The target was the tRNA threonylcarbamoyladenosine biosynthesis protein TsaE from Aminobacterium.

Target sequence: MEITTASPEETKQVGIYMSDHVYPGLSILLYGDLGAGKTMLVRGLGEGLGARGVRSPSFTLINEYNGRLPLAHVDLYRLEKGEEYDLGLSEYLDDGFVMVIEWPDRLNVLPPEDTWILFFDRVSENVRRISFEAKGEKACQKLHALYKELEESKS

Starting nanobody, numbered sequentially along the chain: QVQLVESGGGLVQAGGSLRLACIASGRTDSINWMAWFRQAPGKEREFVAAIHLQVGHTYYGESVKGRFTISRDNAKNTVYLQMNRLKPEDTAVYFCAAPSGPGGSPRSPDEYSFWGQGTQVTVSS

Co-folded model of the target and the binder:
Amino acid sequence: MEITTASPEETKQVGIYMSDHVYPGLSILLYGDLGAGKTMLVRGLGEGLGARGVRSPSFTLINEYNGRLPLAHVDLYRLEKGEEYDLGLSEYLDDGFVMVIEWPDRLNVLPPEDTWILFFDRVSENVRRISFEAKGEKACQKLHALYKELEESKS
Amino acid sequence: QVQLVESGGGLVQAGGSLRLACIASGRTDSINWMAWFRQAPGKEREFVAAIHLQVGHTYYGESVKGRFTISRDNAKNTVYLQMNRLKPEDTAVYFCAAPSGPGGSPRSPDEYSFWGQGTQVTVSS
């Protein structure tokens, strides 16, 4: 599945649509460079969930948000590959978080199911191309429903 | 350290096809994707295609989209470039490339630390 957005606001709107199809224990892996649209999509997802941030008292790789579903935003940019075991990521998923992971190249092993995989491509100043893949039966079903909604919104 | 060796270049008539291969050796577990670039005489290096080795996601340059296909065989540490409907403007030295760490932009040559020696592709009209 692939979509193109022509503005940061359109990219944010994709995140808002995503919020209707995420579920407890879903991981969302965001591949792509800085400025590729990841921040705007995550902002839209948070807005769609009605998420309110919880201020962390220190530098952390994980930022938690409260909303219709609990949201964990994980940034692995500075982590050495394989060190994610120290973060307790599986415990967040067991607790029913939707988990958004930036720089998933740092993960030693990708989740085998309940995962969406997004690749961001910066085509031009305002144009982004976003490709979606899913792992696991439920994740595939929910992604298909999202795609149908996005296609219908283009009319 | 990663070493990249290209093969499959040669002379072909316009409209024809070629298949390039790039074999990676060394510490290949440290690379997340591989790419093809090309350089014609007197021109800047141009992005052709890239593939994410773990997930299989692909990127294409606009001038080759629909004509070229990148693929991988992880068991052989090899990436292929199938080039169809070749045009004289596809004539160039084709380079295989890999980054040294988690890459950001597959399209930028500055993201790549390891380069092969190149293989010549010549398309005659």

Every structure and effect on binding here is a model's prediction, presumably a reasonable guess, and none was measured.

P109L, in the nanobody's CDR3, was superior to the starting design by the score and became the running best. Neither proline nor leucine made a lasting contact with the target, although binder P102 now rested against target Y77. Removing proline's backbone constraint may have let the loop settle differently.

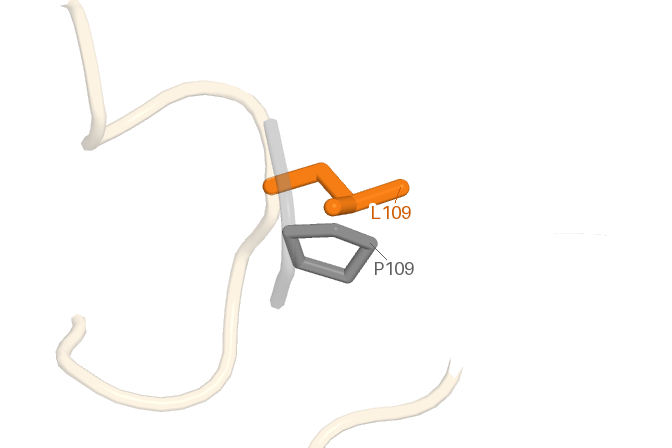
P109L, with the old side chain in gray and the new one in orange; target residues, blue in these close-ups, are too distant to appear here. Throughout, dashed lines are the polar contacts of just the one model drawn; the discussion ignores those that don't recur across predictions.

H57F in CDR2 and R107S in CDR3 together made a mutant much less likely to bind, by the model. Binder H57 had lain against target F119, while binder R107 had formed a salt bridge with target D121, close to the like-charged target R129. The mutant could not be placed reliably, and either mutation could have been responsible.

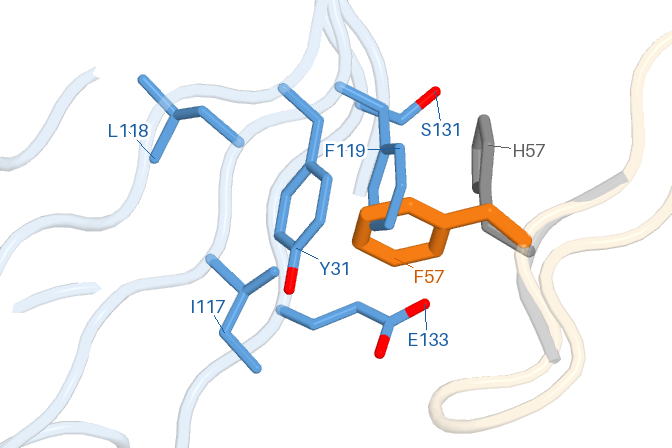
H57F laid onto the earlier design's pose, near target Y31, I117, F119 and E133.

With V55W in CDR2 and G103N in CDR3, the nanobody was predicted to bind far more tightly, and both mutations were carried forward. Valine had reached only target F119. Tryptophan covered target Y31, L110, I117 and F119 and hydrogen-bonded to Y31, a plausible fit of a broad ring with an NH donor to a largely hydrophobic strand surface. Binder position 103 only grazed target D105 before and after. Elsewhere, binder W33 gained a hydrogen bond to target D105, and the contact with target Y77 disappeared. The contacts pointed to W55, but neither mutation was tested alone.

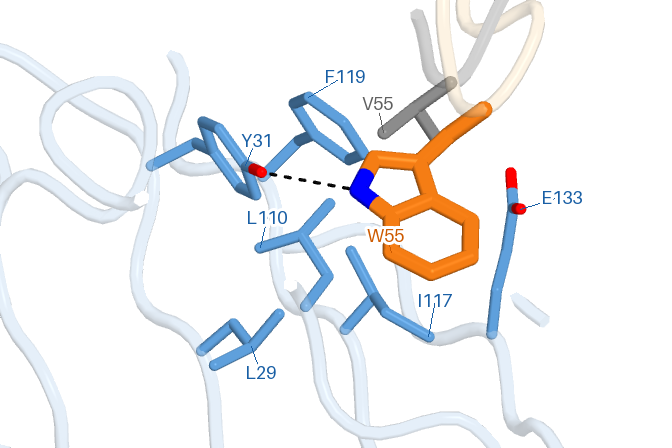
V55W among target L29, Y31, L110, I117, F119 and E133.

S105T, in CDR3, was far inferior to the running best by the score. The serine had hydrogen-bonded to D33 in a target loop, and the mutant had no dependable pose. Threonine keeps the hydroxyl, so its extra methyl group and branched shape were the likelier problem.

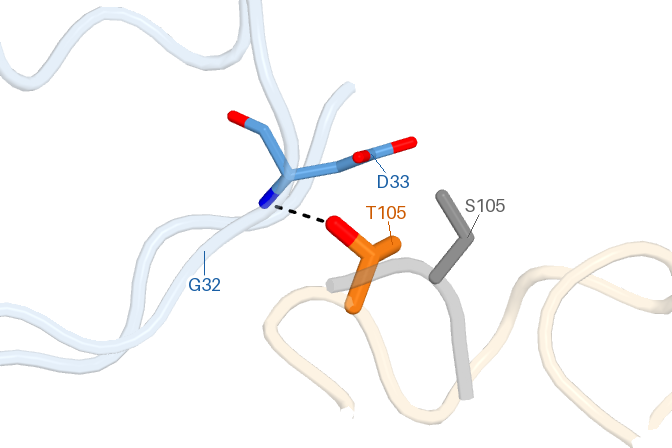
S105T beside target G32 and D33.

Combining D29N in CDR1 with P102R in CDR3 gave much weaker predicted binding. Binder D29 had held no consistent contact, whereas binder P102 had sat against target W103 and R106. The model found no convincing arrangement for the mutant. An arginine beside target R106 could have been repelled, though a contribution from D29N could not be excluded.

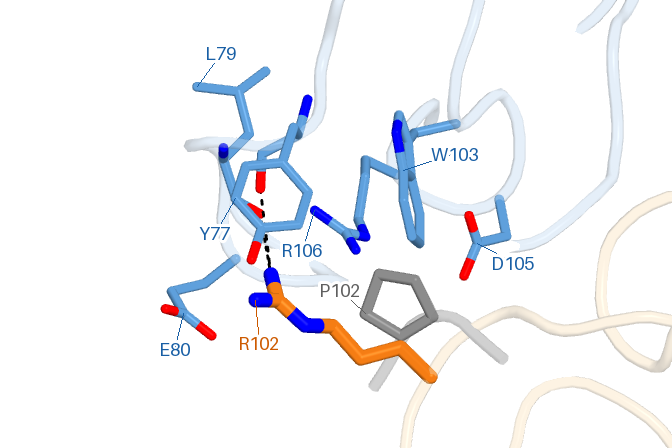
P102R near target Y77, E80, W103, D105 and R106.

The mutant carrying N32D in CDR1 and G104W in CDR3 was far less likely to bind, by the model. Binder N32 had leaned on target D105 and hydrogen-bonded to its backbone, and binder G104 had made a backbone-to-backbone hydrogen bond with target D33. No trustworthy pose remained. Aspartate would put a negative charge beside target D105, and tryptophan would add bulk where the two backbones met, so both were suspect.

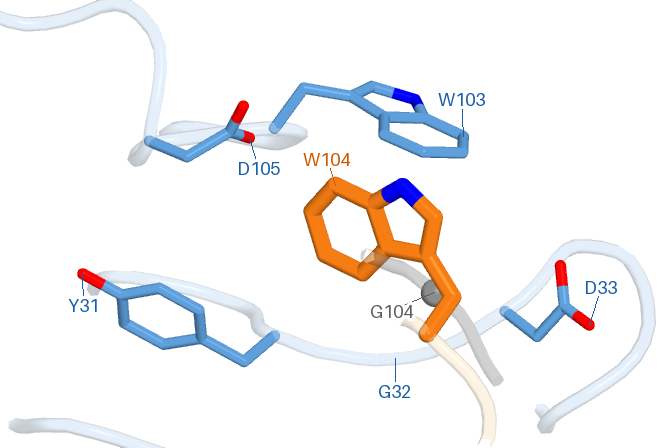
G104W near target Y31, G32, D33, W103 and D105.

P102V, in CDR3, was predicted to bind much more weakly. Where proline had packed against target W103 and R106, valine only brushed target W103 and D105. Binder G104 and S105 both lost their hydrogen bonds to target D33, and new ones from binder N32 and Y59 did not compensate. The proline ring probably served both as a packing surface and as a brace for the loop.

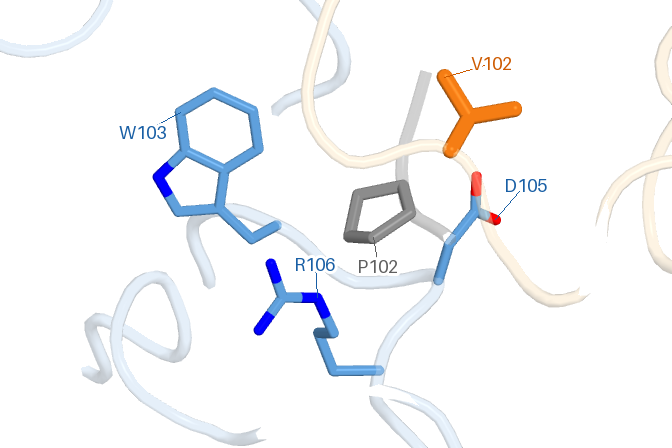
P102V with target W103, D105 and R106.

R107G, in CDR3, was superior by the score and became the new running best. Glycine made no persistent contact, so the salt bridge to target D121 was gone, along with the positive charge near target R129. Binder Y59 now hydrogen-bonded to target D121 and binder N32 to target K81, while binder S105 lost its hydrogen bond to target D33. Relief of repulsion, or a more flexible backbone, may have outweighed the salt bridge.

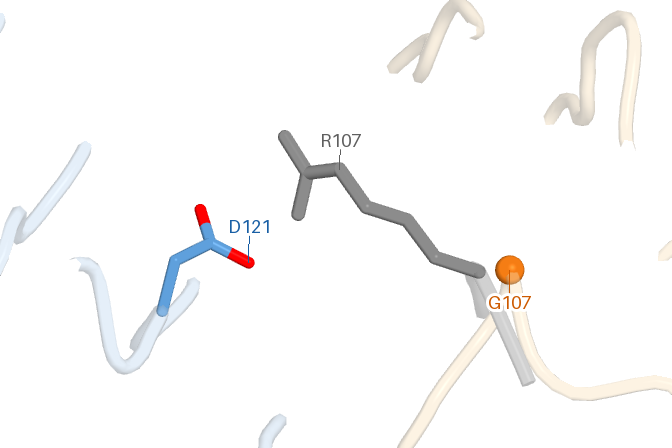
R107G with target D121.

H57M in CDR2 plus G101D in CDR3 left the nanobody much less likely to bind, by the model. The histidine had rested on target F119, and the glycine had no regular partner on the target. The mutant's placement was too uncertain to show whether losing the ring or adding an acidic side chain mattered more.

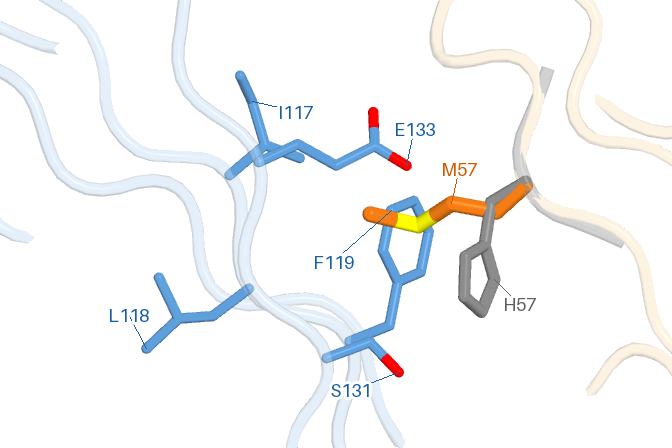
H57M laid onto the earlier design's pose, near target I117, F119, S131 and E133.

The CDR3 pair G101S and S105T was far inferior by the score. In the running best, binder G101 had no stable contact and binder S105 only skimmed target D33. The mutant had no reliable pose, and such sparse contacts did not explain why.

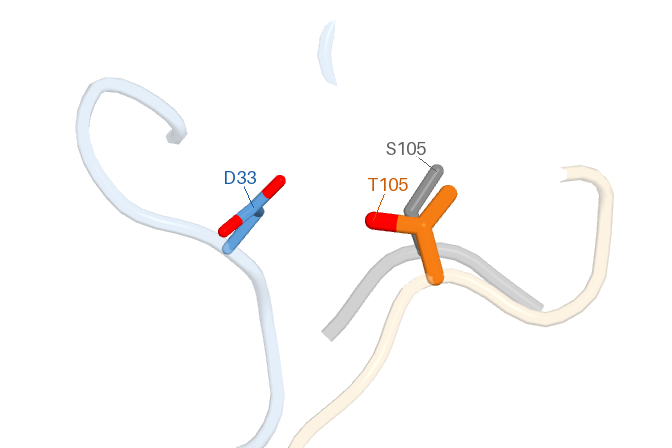
S105T laid onto the earlier design's pose, beside target D33.

For G101S with G107L, both in CDR3, the model predicted much weaker binding. Neither position engaged the target consistently, before or after. However, binder P102 exchanged its contact with target W103 for one with target D105, and binder G104 lost its backbone hydrogen bond to target D33. The loop appeared to have shifted, and added hydrogen bonds from binder N32 and N103 did not make up for it.

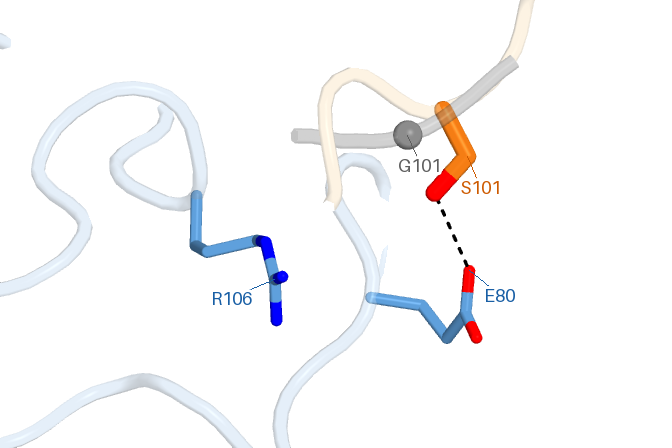
G101S near target E80 and R106.

S105T alone, now on the background containing G107, was again far inferior by the score. Threonine hydrogen-bonded to target D33, which serine had only skimmed, but binder Y59 lost its hydrogen bond to target D121. That exchange hardly accounted for so large a drop. Across backgrounds, the branched side chain seemed poorly suited to this part of the loop.

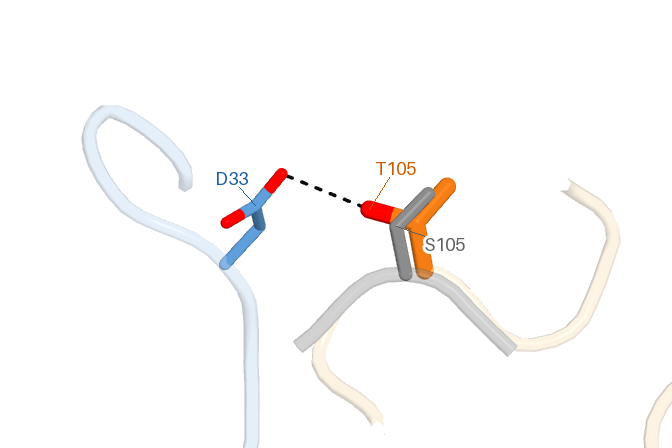
S105T with target D33.

G101S by itself made binding much less likely, by the model. The glycine had no lasting target contact to lose, yet the mutant could not be placed with confidence. The loop may have depended on backbone angles that glycine adopts most easily.

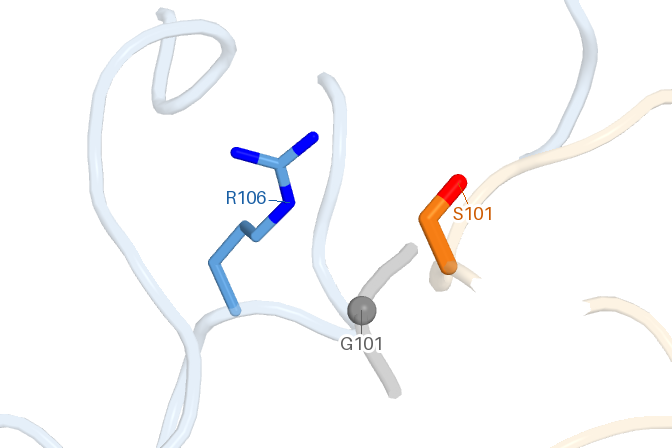
G101S near target R106.

The single mutation G107L was predicted to bind far more weakly. Leucine, like glycine, stayed out of regular contact with the target. Binder S105 regained a hydrogen bond to target D33, and the acidic binder E111 was no longer close to that aspartate. Both changes looked helpful, so the contacts did not explain the result; an effect on loop shape was possible.

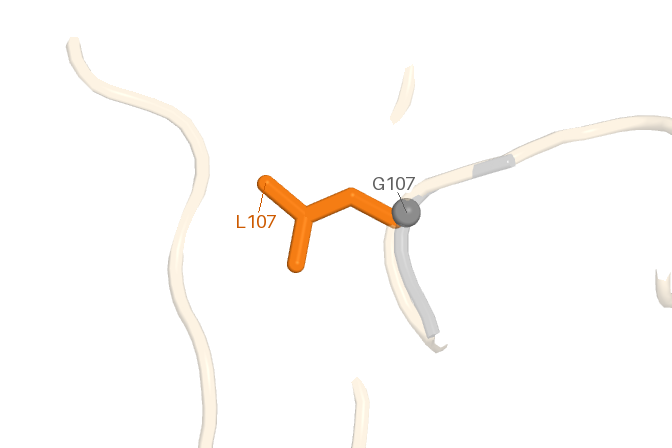
G107L, with no target residue near enough to be drawn.

G104M, in CDR3, was far inferior by the score. The glycine had paired its backbone with that of target D33, and methionine left no credible pose. Such a close approach probably allowed little room for a side chain.

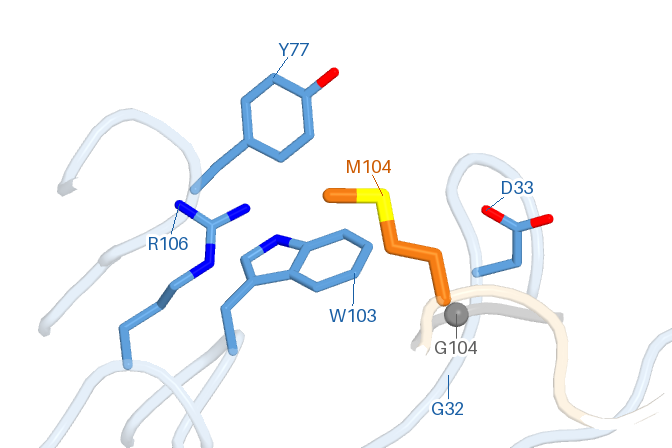
G104M near target G32, D33, Y77, W103 and R106.

G104N was much less likely to bind, by the model. No reliable pose replaced the one in which glycine had hydrogen-bonded to the backbone of target D33. A smaller, polar residue thus fared like methionine, suggesting that the position needed glycine's size or flexibility.

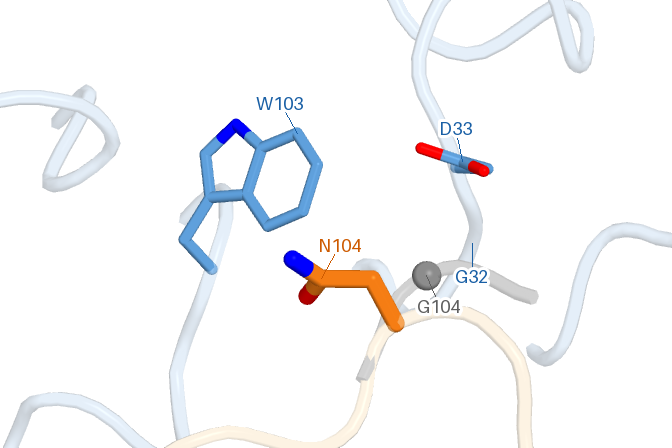
G104N near target G32, D33 and W103.

P99V together with G101S, both in CDR3, was predicted to bind more weakly than the running best. Position 99 had no consistent contact as either residue. Binder S101 now packed against target D105 and R106 and hydrogen-bonded to R106, as did binder N103. However, binder P102 lost its packing on target W103 and R106, and binder W55 lost target L29. The drop was smaller than with G101S alone, so P99V may have helped the loop accommodate the serine.

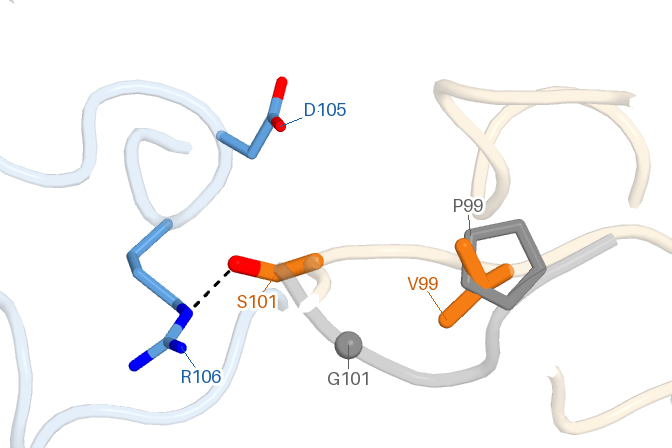
G101S, from the mutant also carrying P99V, with target D105 and R106.

The overall best design carried V55W, G103N, R107G and P109L. It was far superior to the start by the score, although the model was only moderately confident of its interface.

Final nanobody: QVQLVESGGGLVQAGGSLRLACIASGRTDSINWMAWFRQAPGKEREFVAAIHLQWGHTYYGESVKGRFTISRDNAKNTVYLQMNRLKPEDTAVYFCAAPSGPNGSPGSLDEYSFWGQGTQVTVSS

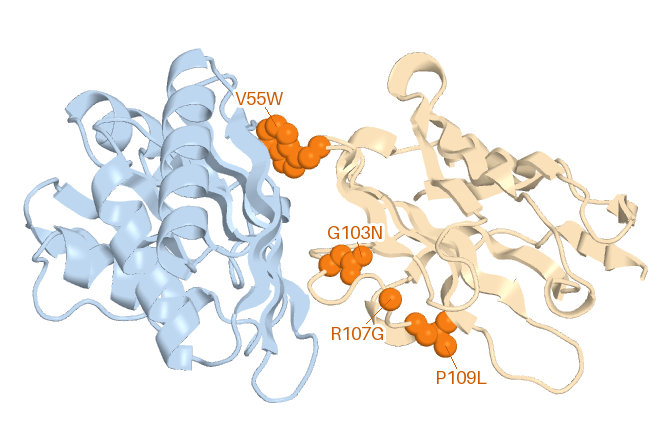
The final complex, with the target in pale blue, the nanobody in pale orange and the side chains that differ from the start as orange spheres.

For this target, the predictions favored aromatic coverage of the exposed strands. Binder W55 spanned target L29, Y31, I117, F119 and K135 and the neighboring loop residue L110, while binder W33, H52 and H57 also packed on target F119. Hydrogen-bonding side chains surrounded this patch: binder N32, W33 and H52 met target D105, N32 also met target K81, and Y59 met target D121. These roles rested mainly on modelled contacts, since none of those binder positions was mutated alone.

In CDR3, the predictions favored proline at 102 against target W103 and R106, glycine at 104 against the backbone of target D33, and serine over threonine at 105. They also preferred glycine at 101 and 107 and leucine over proline at 109, although none of the three steadily touched the target. They argued against adding side chains at the loop's glycines 101, 104 and 107, and against trading the packing of P102 for extra hydrogen bonds. More tentatively, they disfavored placing like charges beside target D105, R106 or R129.